Designing a minibinder against a YCII-related domain

How does a small helical protein grip a surface where flexible, greasy methionines lie among charged glutamates and exposed backbone? Nonpolar groups gain from being covered, while polar groups need a new partner for the water they give up. This site, on a YCII-related domain-containing protein from a Chloroflexota bacterium, offers both kinds of chemistry.

The target sequence is: MQKYLVLYYATESTMQAMMNSTPEDMQAVMGAWKAWADRCGDALVEMSPLSPGGRMTASGSSMNEMGVVTYSVLQAEDLESAQALLADHPHLGSAGCGIEVYGTMSLPWQ

The starting binder, 71 residues in three helices, is: SVEEEIRSIEREFRRLMRNAGSPDAERKFSDLYDRAQRILDTRPPRGADRFILLFFAAKIKFEIVYLIFNS

Every structure and binding outcome here comes from computation, not from experiment. Each variant makes one or more swaps in the binder and is compared with the running best, initially the starting design.

Would Phe55Val/Lys59Pro hurt how this binder sticks to the target? Yes, it is predicted to hurt badly. In the binder's third helix, Phe55 lies against target residues including Met15, Pro52 and Val69, while Lys59 hydrogen-bonds to the target backbone at Leu50 and Val69. The variant cannot be placed reliably. Proline may disrupt the helix, though the two swaps are not separated here.

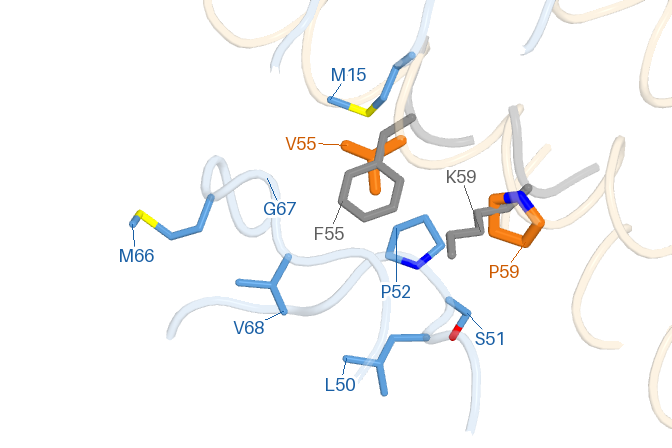
Phe55Val/Lys59Pro is shown with old side chains in gray, new ones in orange, and target residues including Met15, Leu50 and Pro52 in blue. In every panel, a dashed line is a polar contact in that particular model; the discussion ignores those that don't recur across predictions.

Would Ala48Val/Phe56Tyr/Phe62Met bind more weakly than the running best, or more strongly? Probably neither: the prediction is roughly equal, and the starting design stays. Along the third helix, Val48 adds contact with target Met63 as Tyr56 loses it, and Met62 trades target Met30 for Met18 and Met26. Gains and losses may cancel.

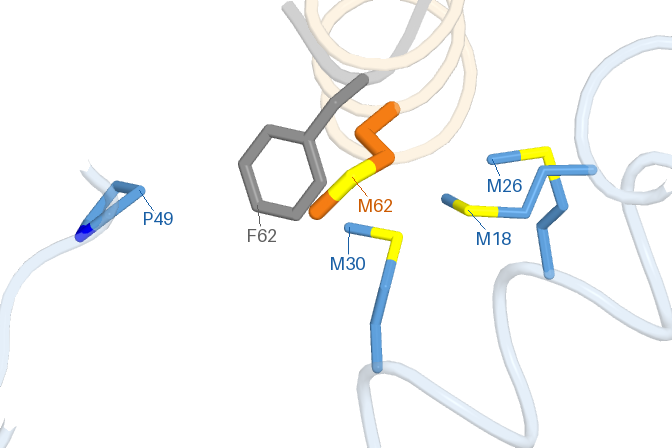
Phe62Met is shown with target Met18, Met26, Met30 and Pro49.

If the binder carried Lys61Glu, would binding get stronger? No, it is expected to weaken greatly. Lys61, in the third helix, hydrogen-bonds to the backbone of target Met18, Met19 and Ser21 and rests against Met19 and Met26. Glutamate cannot donate hydrogen bonds to backbone carbonyls, which may explain why no dependable complex emerges.

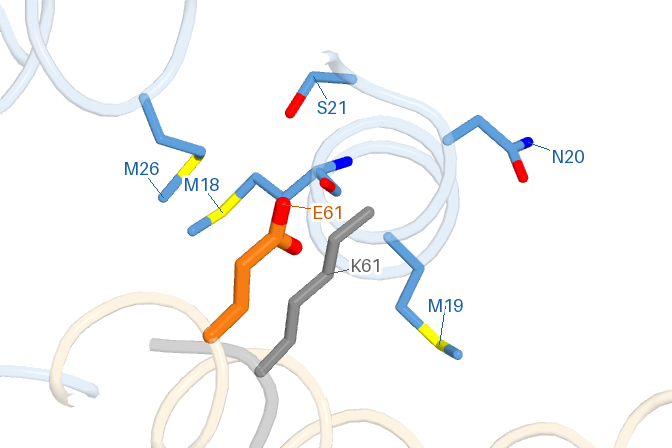
Lys61Glu appears beside target Met18, Met19, Ser21 and Met26.

How is binding affected by Gly47Glu/Ala58Lys/Phe69Thr? Negatively, in the model. The binder's loop residue Gly47 only grazes target Glu12, but in the third helix Ala58 meets target Met15 and Met18, and Phe69 covers target Pro23 and Gln27. The variant's position on the target is uncertain. A lysine among methionines and a lost ring are both plausible costs.

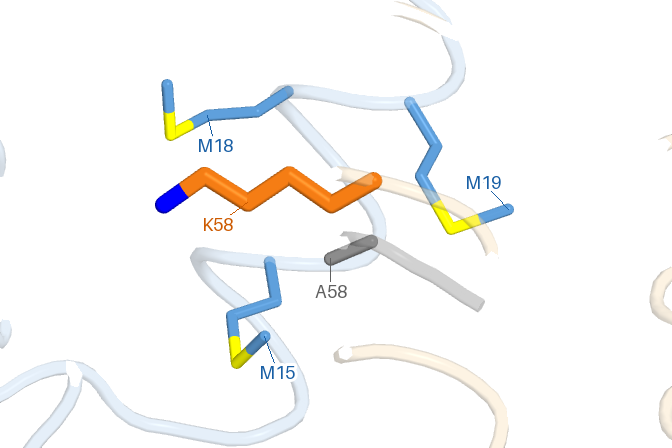
Ala58Lys is drawn with target Met15, Met18 and Met19.

Does Lys59Leu lose or gain affinity relative to the running best? It gains a great deal of predicted affinity and becomes the running best. The lysine's hydrogen bonds to the backbone of target Leu50 and Val69 give way to leucine contact with target Ser51. Perhaps those bonds do not repay the cost of partly burying a charge, a cost that leucine avoids.

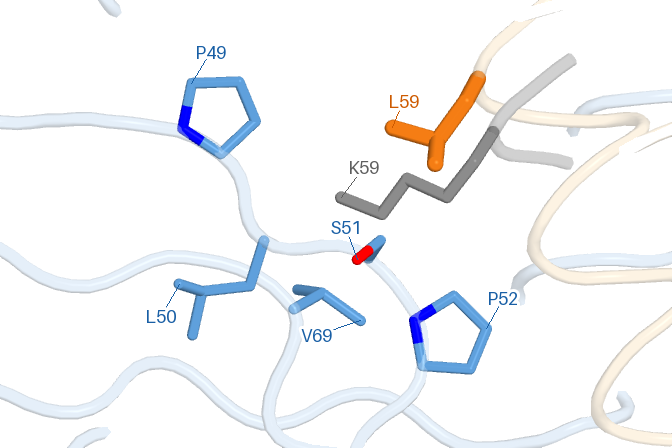
Lys59Leu is shown near target Pro49, Leu50, Ser51, Pro52 and Val69.

Would Ala57Leu hurt the binder's hold? Yes, it is predicted to hurt. Either side chain at this third-helix position touches target Met19, but with leucine present, binder Tyr33 loses its own contact with that methionine. The extra bulk seems to displace a useful neighbour.

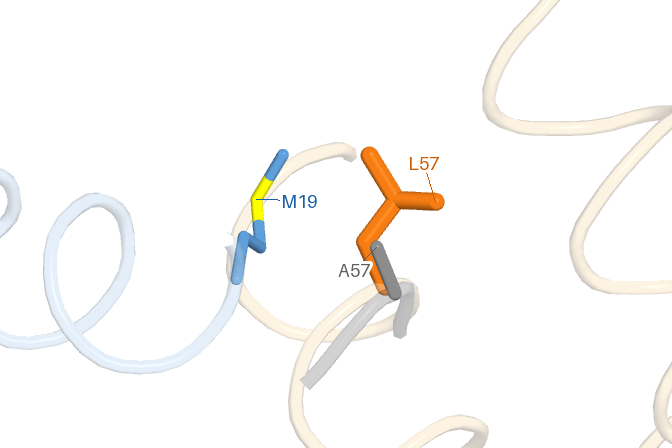
Ala57Leu is shown with target Met19.

Would Phe56Leu make binding weaker or stronger? Weaker, the model suggests. The ring on the third helix lies against target Ser51 and Pro52, whereas leucine hardly reaches Pro52, and binder Phe55 loses that proline too. New contacts from the first helix apparently fail to make up for the thinner coverage.

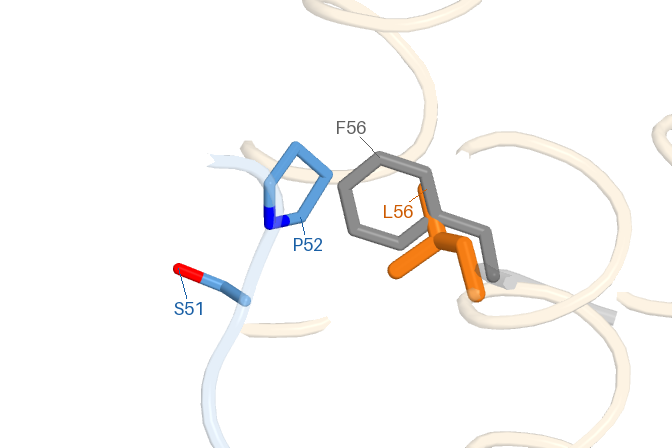
Phe56Leu appears beside target Ser51 and Pro52.

If the binder carried Phe51Arg, would it hold more tightly? No, its hold is predicted to weaken. Early in the third helix, Phe51 contacts target Glu12, Met15 and Gly67. Arginine forms a salt bridge with Glu12 but gives up the others, and binder Arg50 no longer packs against that glutamate. The new charge pair appears to be worth less than the lost packing.

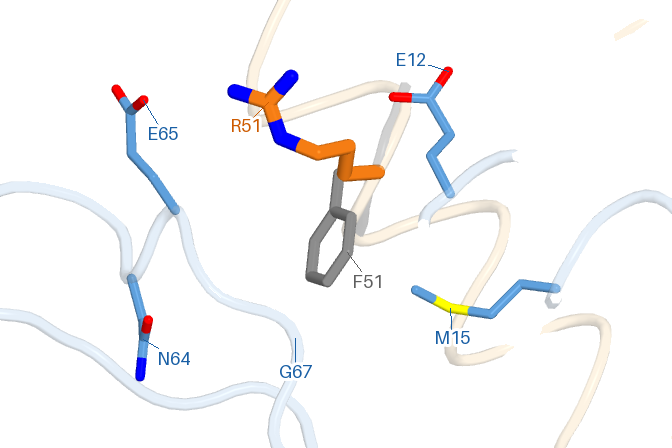
Phe51Arg is drawn with target Glu12, Met15, Glu65 and Gly67.

How does Phe62Met alone affect binding? Negatively, by prediction. In the running best, this third-helix ring spans target Met18, Met26 and Met30, and methionine lets go of Met30. Lost coverage is a likely cause, although the earlier, neutral variant containing this swap suggests that context matters.

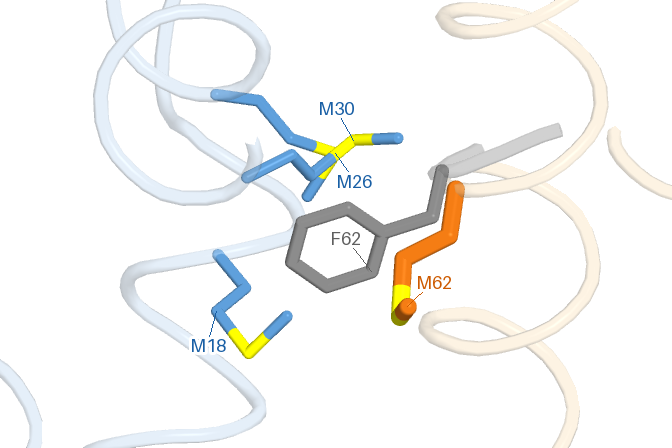
Phe62Met is shown among target Met18, Met26 and Met30.

Does Val65Lys lose or gain affinity? It suffers a large predicted loss. Late in the third helix, Val65 nestles among target Pro23, Met26, Gln27 and Met30. With lysine there is no trustworthy bound arrangement, probably because a long, charged side chain suits this largely nonpolar patch poorly.

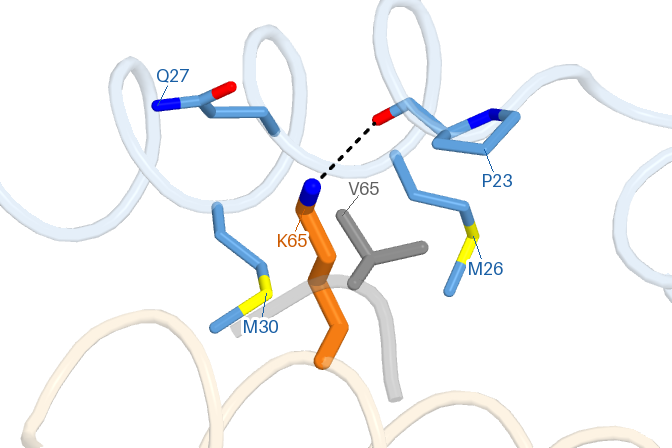
Val65Lys appears with target Pro23, Met26, Gln27 and Met30.

Would Leu40Asp hurt binding? Yes, it is expected to hurt severely. Leu40 reaches from the second helix to target Met19, while aspartate leaves that methionine and only brushes target Gln16. Binder Lys61 also loses its hydrogen bond to target Met18. A charge here may spoil the nonpolar cover around Met19.

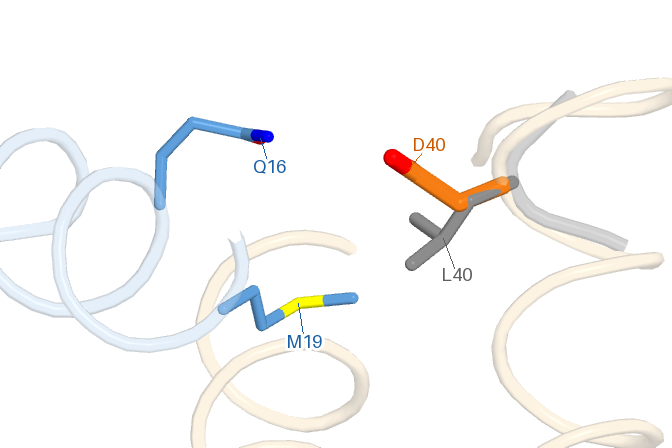
Leu40Asp is shown near target Gln16 and Met19.

Would Ala57Leu/Glu63Gln bind more weakly or more strongly? More weakly, as modelled. Both swaps are in the third helix, where position 63 has no lasting target contact before or after. Leu57 still touches target Met19, but binder Tyr33 and Leu40 both lose it, consistent with the crowding inferred for Ala57Leu alone.

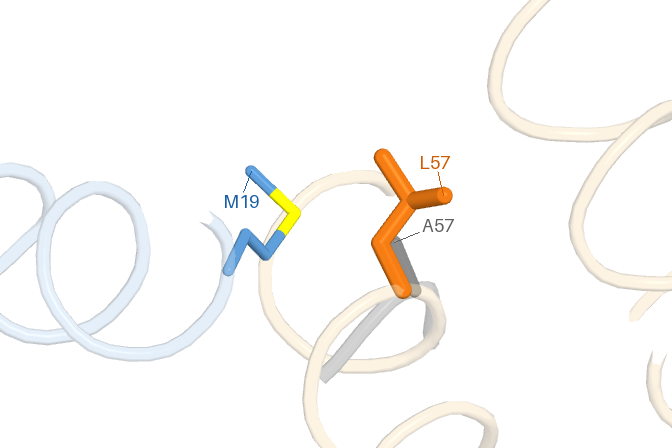
Ala57Leu is drawn beside target Met19.

If the binder carried Arg14Glu/Phe51Leu, would binding strengthen? No, it is predicted to weaken sharply. In the first helix, Arg14 hydrogen-bonds to target Ser51, whereas glutamate finds no steady partner. Binder Leu51 keeps target Glu12 and Met15 but loses Gly67. Either swap, or both, could be responsible.

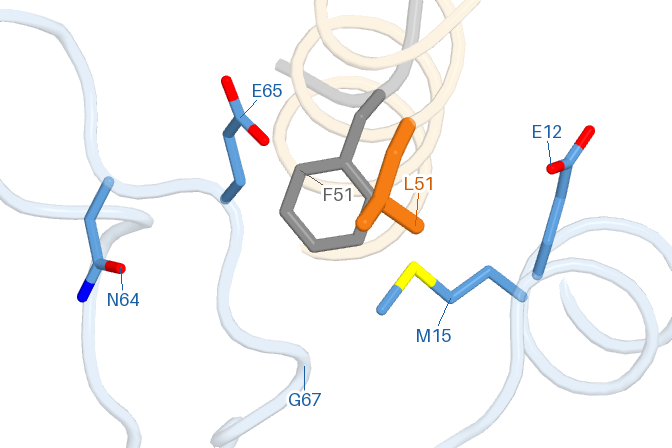
Phe51Leu is shown with target Glu12, Met15, Glu65 and Gly67.

How is binding affected by Phe51His/Ile52Ser/Phe62Trp? The computed effect is negative. On the third helix, His51 exchanges target Glu12, Met15 and Gly67 for Glu65, and Ser52 keeps target Pro52 but loses Met63. Trp62 adds target Val29 to its methionine contacts. The lost packing may outweigh that addition, but no swap is isolated.

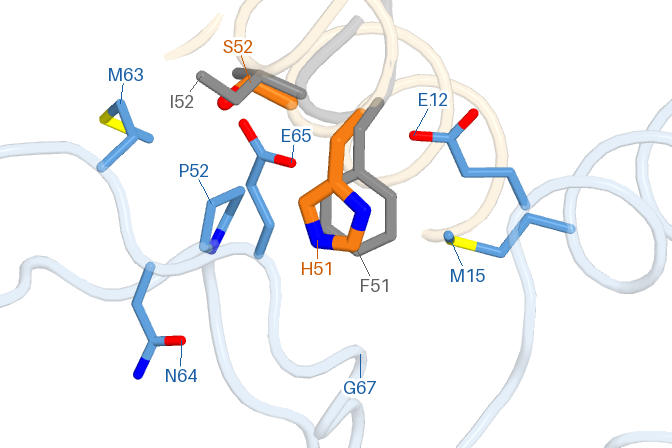
Phe51His/Ile52Ser appears with target residues including Glu12, Met15, Pro52, Met63 and Glu65.

Does Tyr33Asp/Phe69Ser lose or gain affinity? Predicted affinity falls steeply. Tyr33, in the second helix, leans on target Met19, and Phe69, near the binder's end, covers target Pro23, Glu24 and Gln27. The variant yields no convincing complex, possibly because small polar groups replace broad rings at separate parts of the interface.

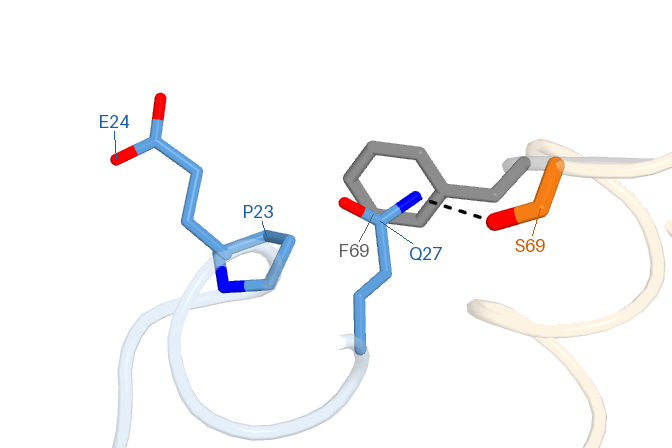
Phe69Ser is drawn with target Pro23, Glu24 and Gln27.

Would Tyr33Gly hurt how the binder sticks? Yes, the model says so. Glycine has no side chain to lay against target Met19, and binder Leu40 loses that contact as well. Glycine's flexibility may also loosen the second helix.

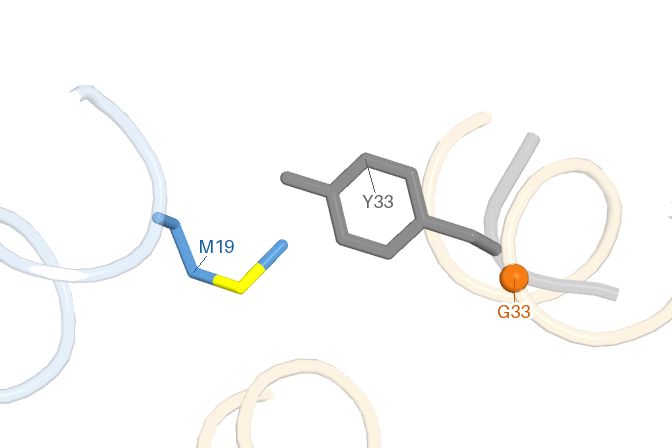
Tyr33Gly is shown beside target Met19.

Would Gln37Lys/Phe56Leu/Ala58Val make binding weaker or stronger? Stronger, by prediction, and all three swaps enter the running best. Position 37, in the second helix, only skims target Met19 either way, and Leu56 keeps target Pro52 but loses Ser51. Val58 meets target Met15 and Met18, where alanine has no steady contact in the preceding running best. The first helix also gains contacts with target Pro52 and Met63. Since Phe56Leu alone is unfavorable, valine filling a gap is an appealing explanation, but it is not tested separately.

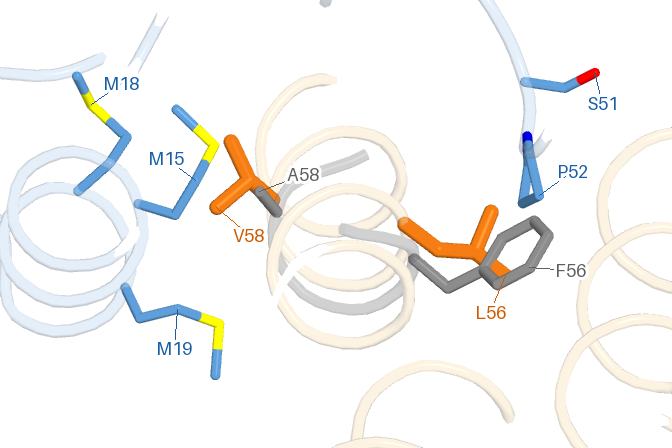
Phe56Leu/Ala58Val appears with target Met15, Met18, Met19, Ser51 and Pro52.

If the binder carried Phe55Asn, would binding get stronger? No, modelled binding stays about the same, and the swap is not kept. Asparagine retains target Met15 and trades contact with Val69 for a hydrogen bond to the backbone of target Leu50. Binder Arg7 meanwhile loses its bonds to target Pro52 and Gly53, so the changes may offset one another.

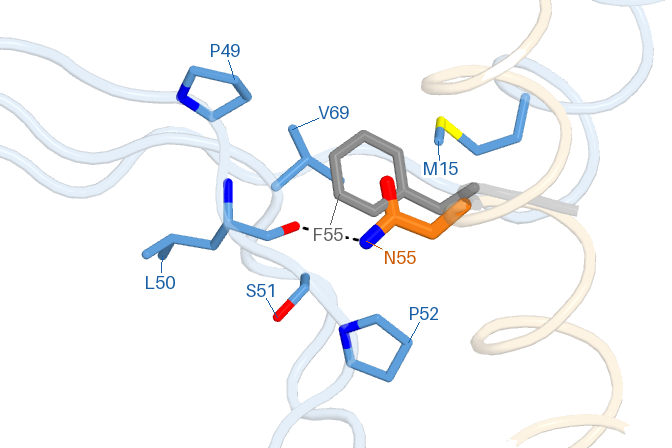
Phe55Asn is shown with target residues including Met15, Leu50 and Val69.

How is binding affected by Phe51Pro/Phe55Asn? Positively, in the prediction, and both swaps are kept. Binder Pro51 gives up most of the ring's contacts, keeping target Glu12 and adding Met66. Asn55 touches target Met15, Met66 and Val69 and hydrogen-bonds to the backbone of Leu50. Because Phe55Asn alone is neutral, proline seems to make the difference, at least alongside asparagine. Helices tolerate proline best near their start, and its compact ring may let target Met66 settle against the binder.

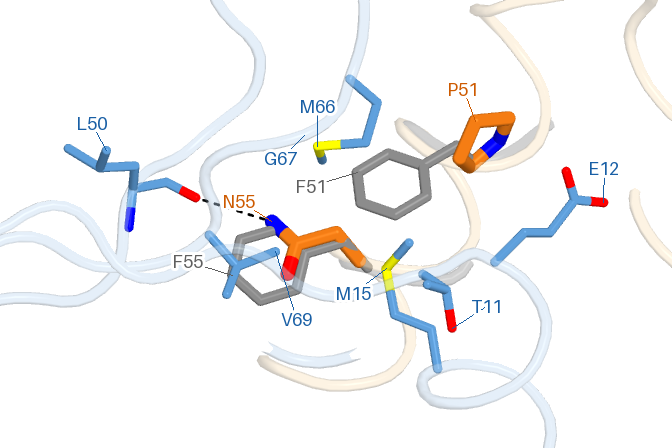
Phe51Pro/Phe55Asn is drawn with target Glu12, Met15, Leu50, Met66 and Val69.

The overall best design carries Gln37Lys/Phe51Pro/Phe55Asn/Phe56Leu/Ala58Val/Lys59Leu. It is predicted to bind far better than the start, and its interface is modelled with confidence.

Its sequence is: SVEEEIRSIEREFRRLMRNAGSPDAERKFSDLYDRAKRILDTRPPRGADRPILLNLAVLIKFEIVYLIFNS

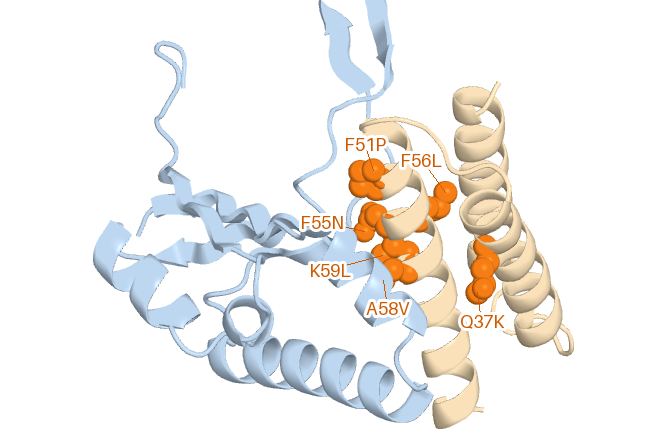
The whole final complex is shown with the target in pale blue, the binder in pale orange, and side chains that differ from the start as orange spheres.

The predictions favor a mostly nonpolar third helix laid along the target's methionines. Binder Phe62, Val65 and Phe69 cover the patch around target Pro23, Met26 and Met30, while Val58 meets target Met15 and Met18. Target Met19 is best enclosed by the binder's bulky Tyr33 and Leu40 with a small Ala57. At binder position 59, leucine is strongly preferred to lysine, and a compact Pro51 works well when paired with Asn55.

Polar side chains appear to suit particular spots: binder Lys61 and Asn55 bond to target backbone, as does Arg7, while binder Glu10 and Arg14 reach target Ser51 and binder Arg50 pairs with target Glu12. A hydrogen bond or salt bridge alone, however, does not guarantee a predicted gain. In the binder, the predictions argue against reversing the charge at 61, placing charges at 40, 51 or 65, crowding 57 with leucine, stripping the ring from 33 or 62 and, less certainly, putting proline in the middle of the third helix.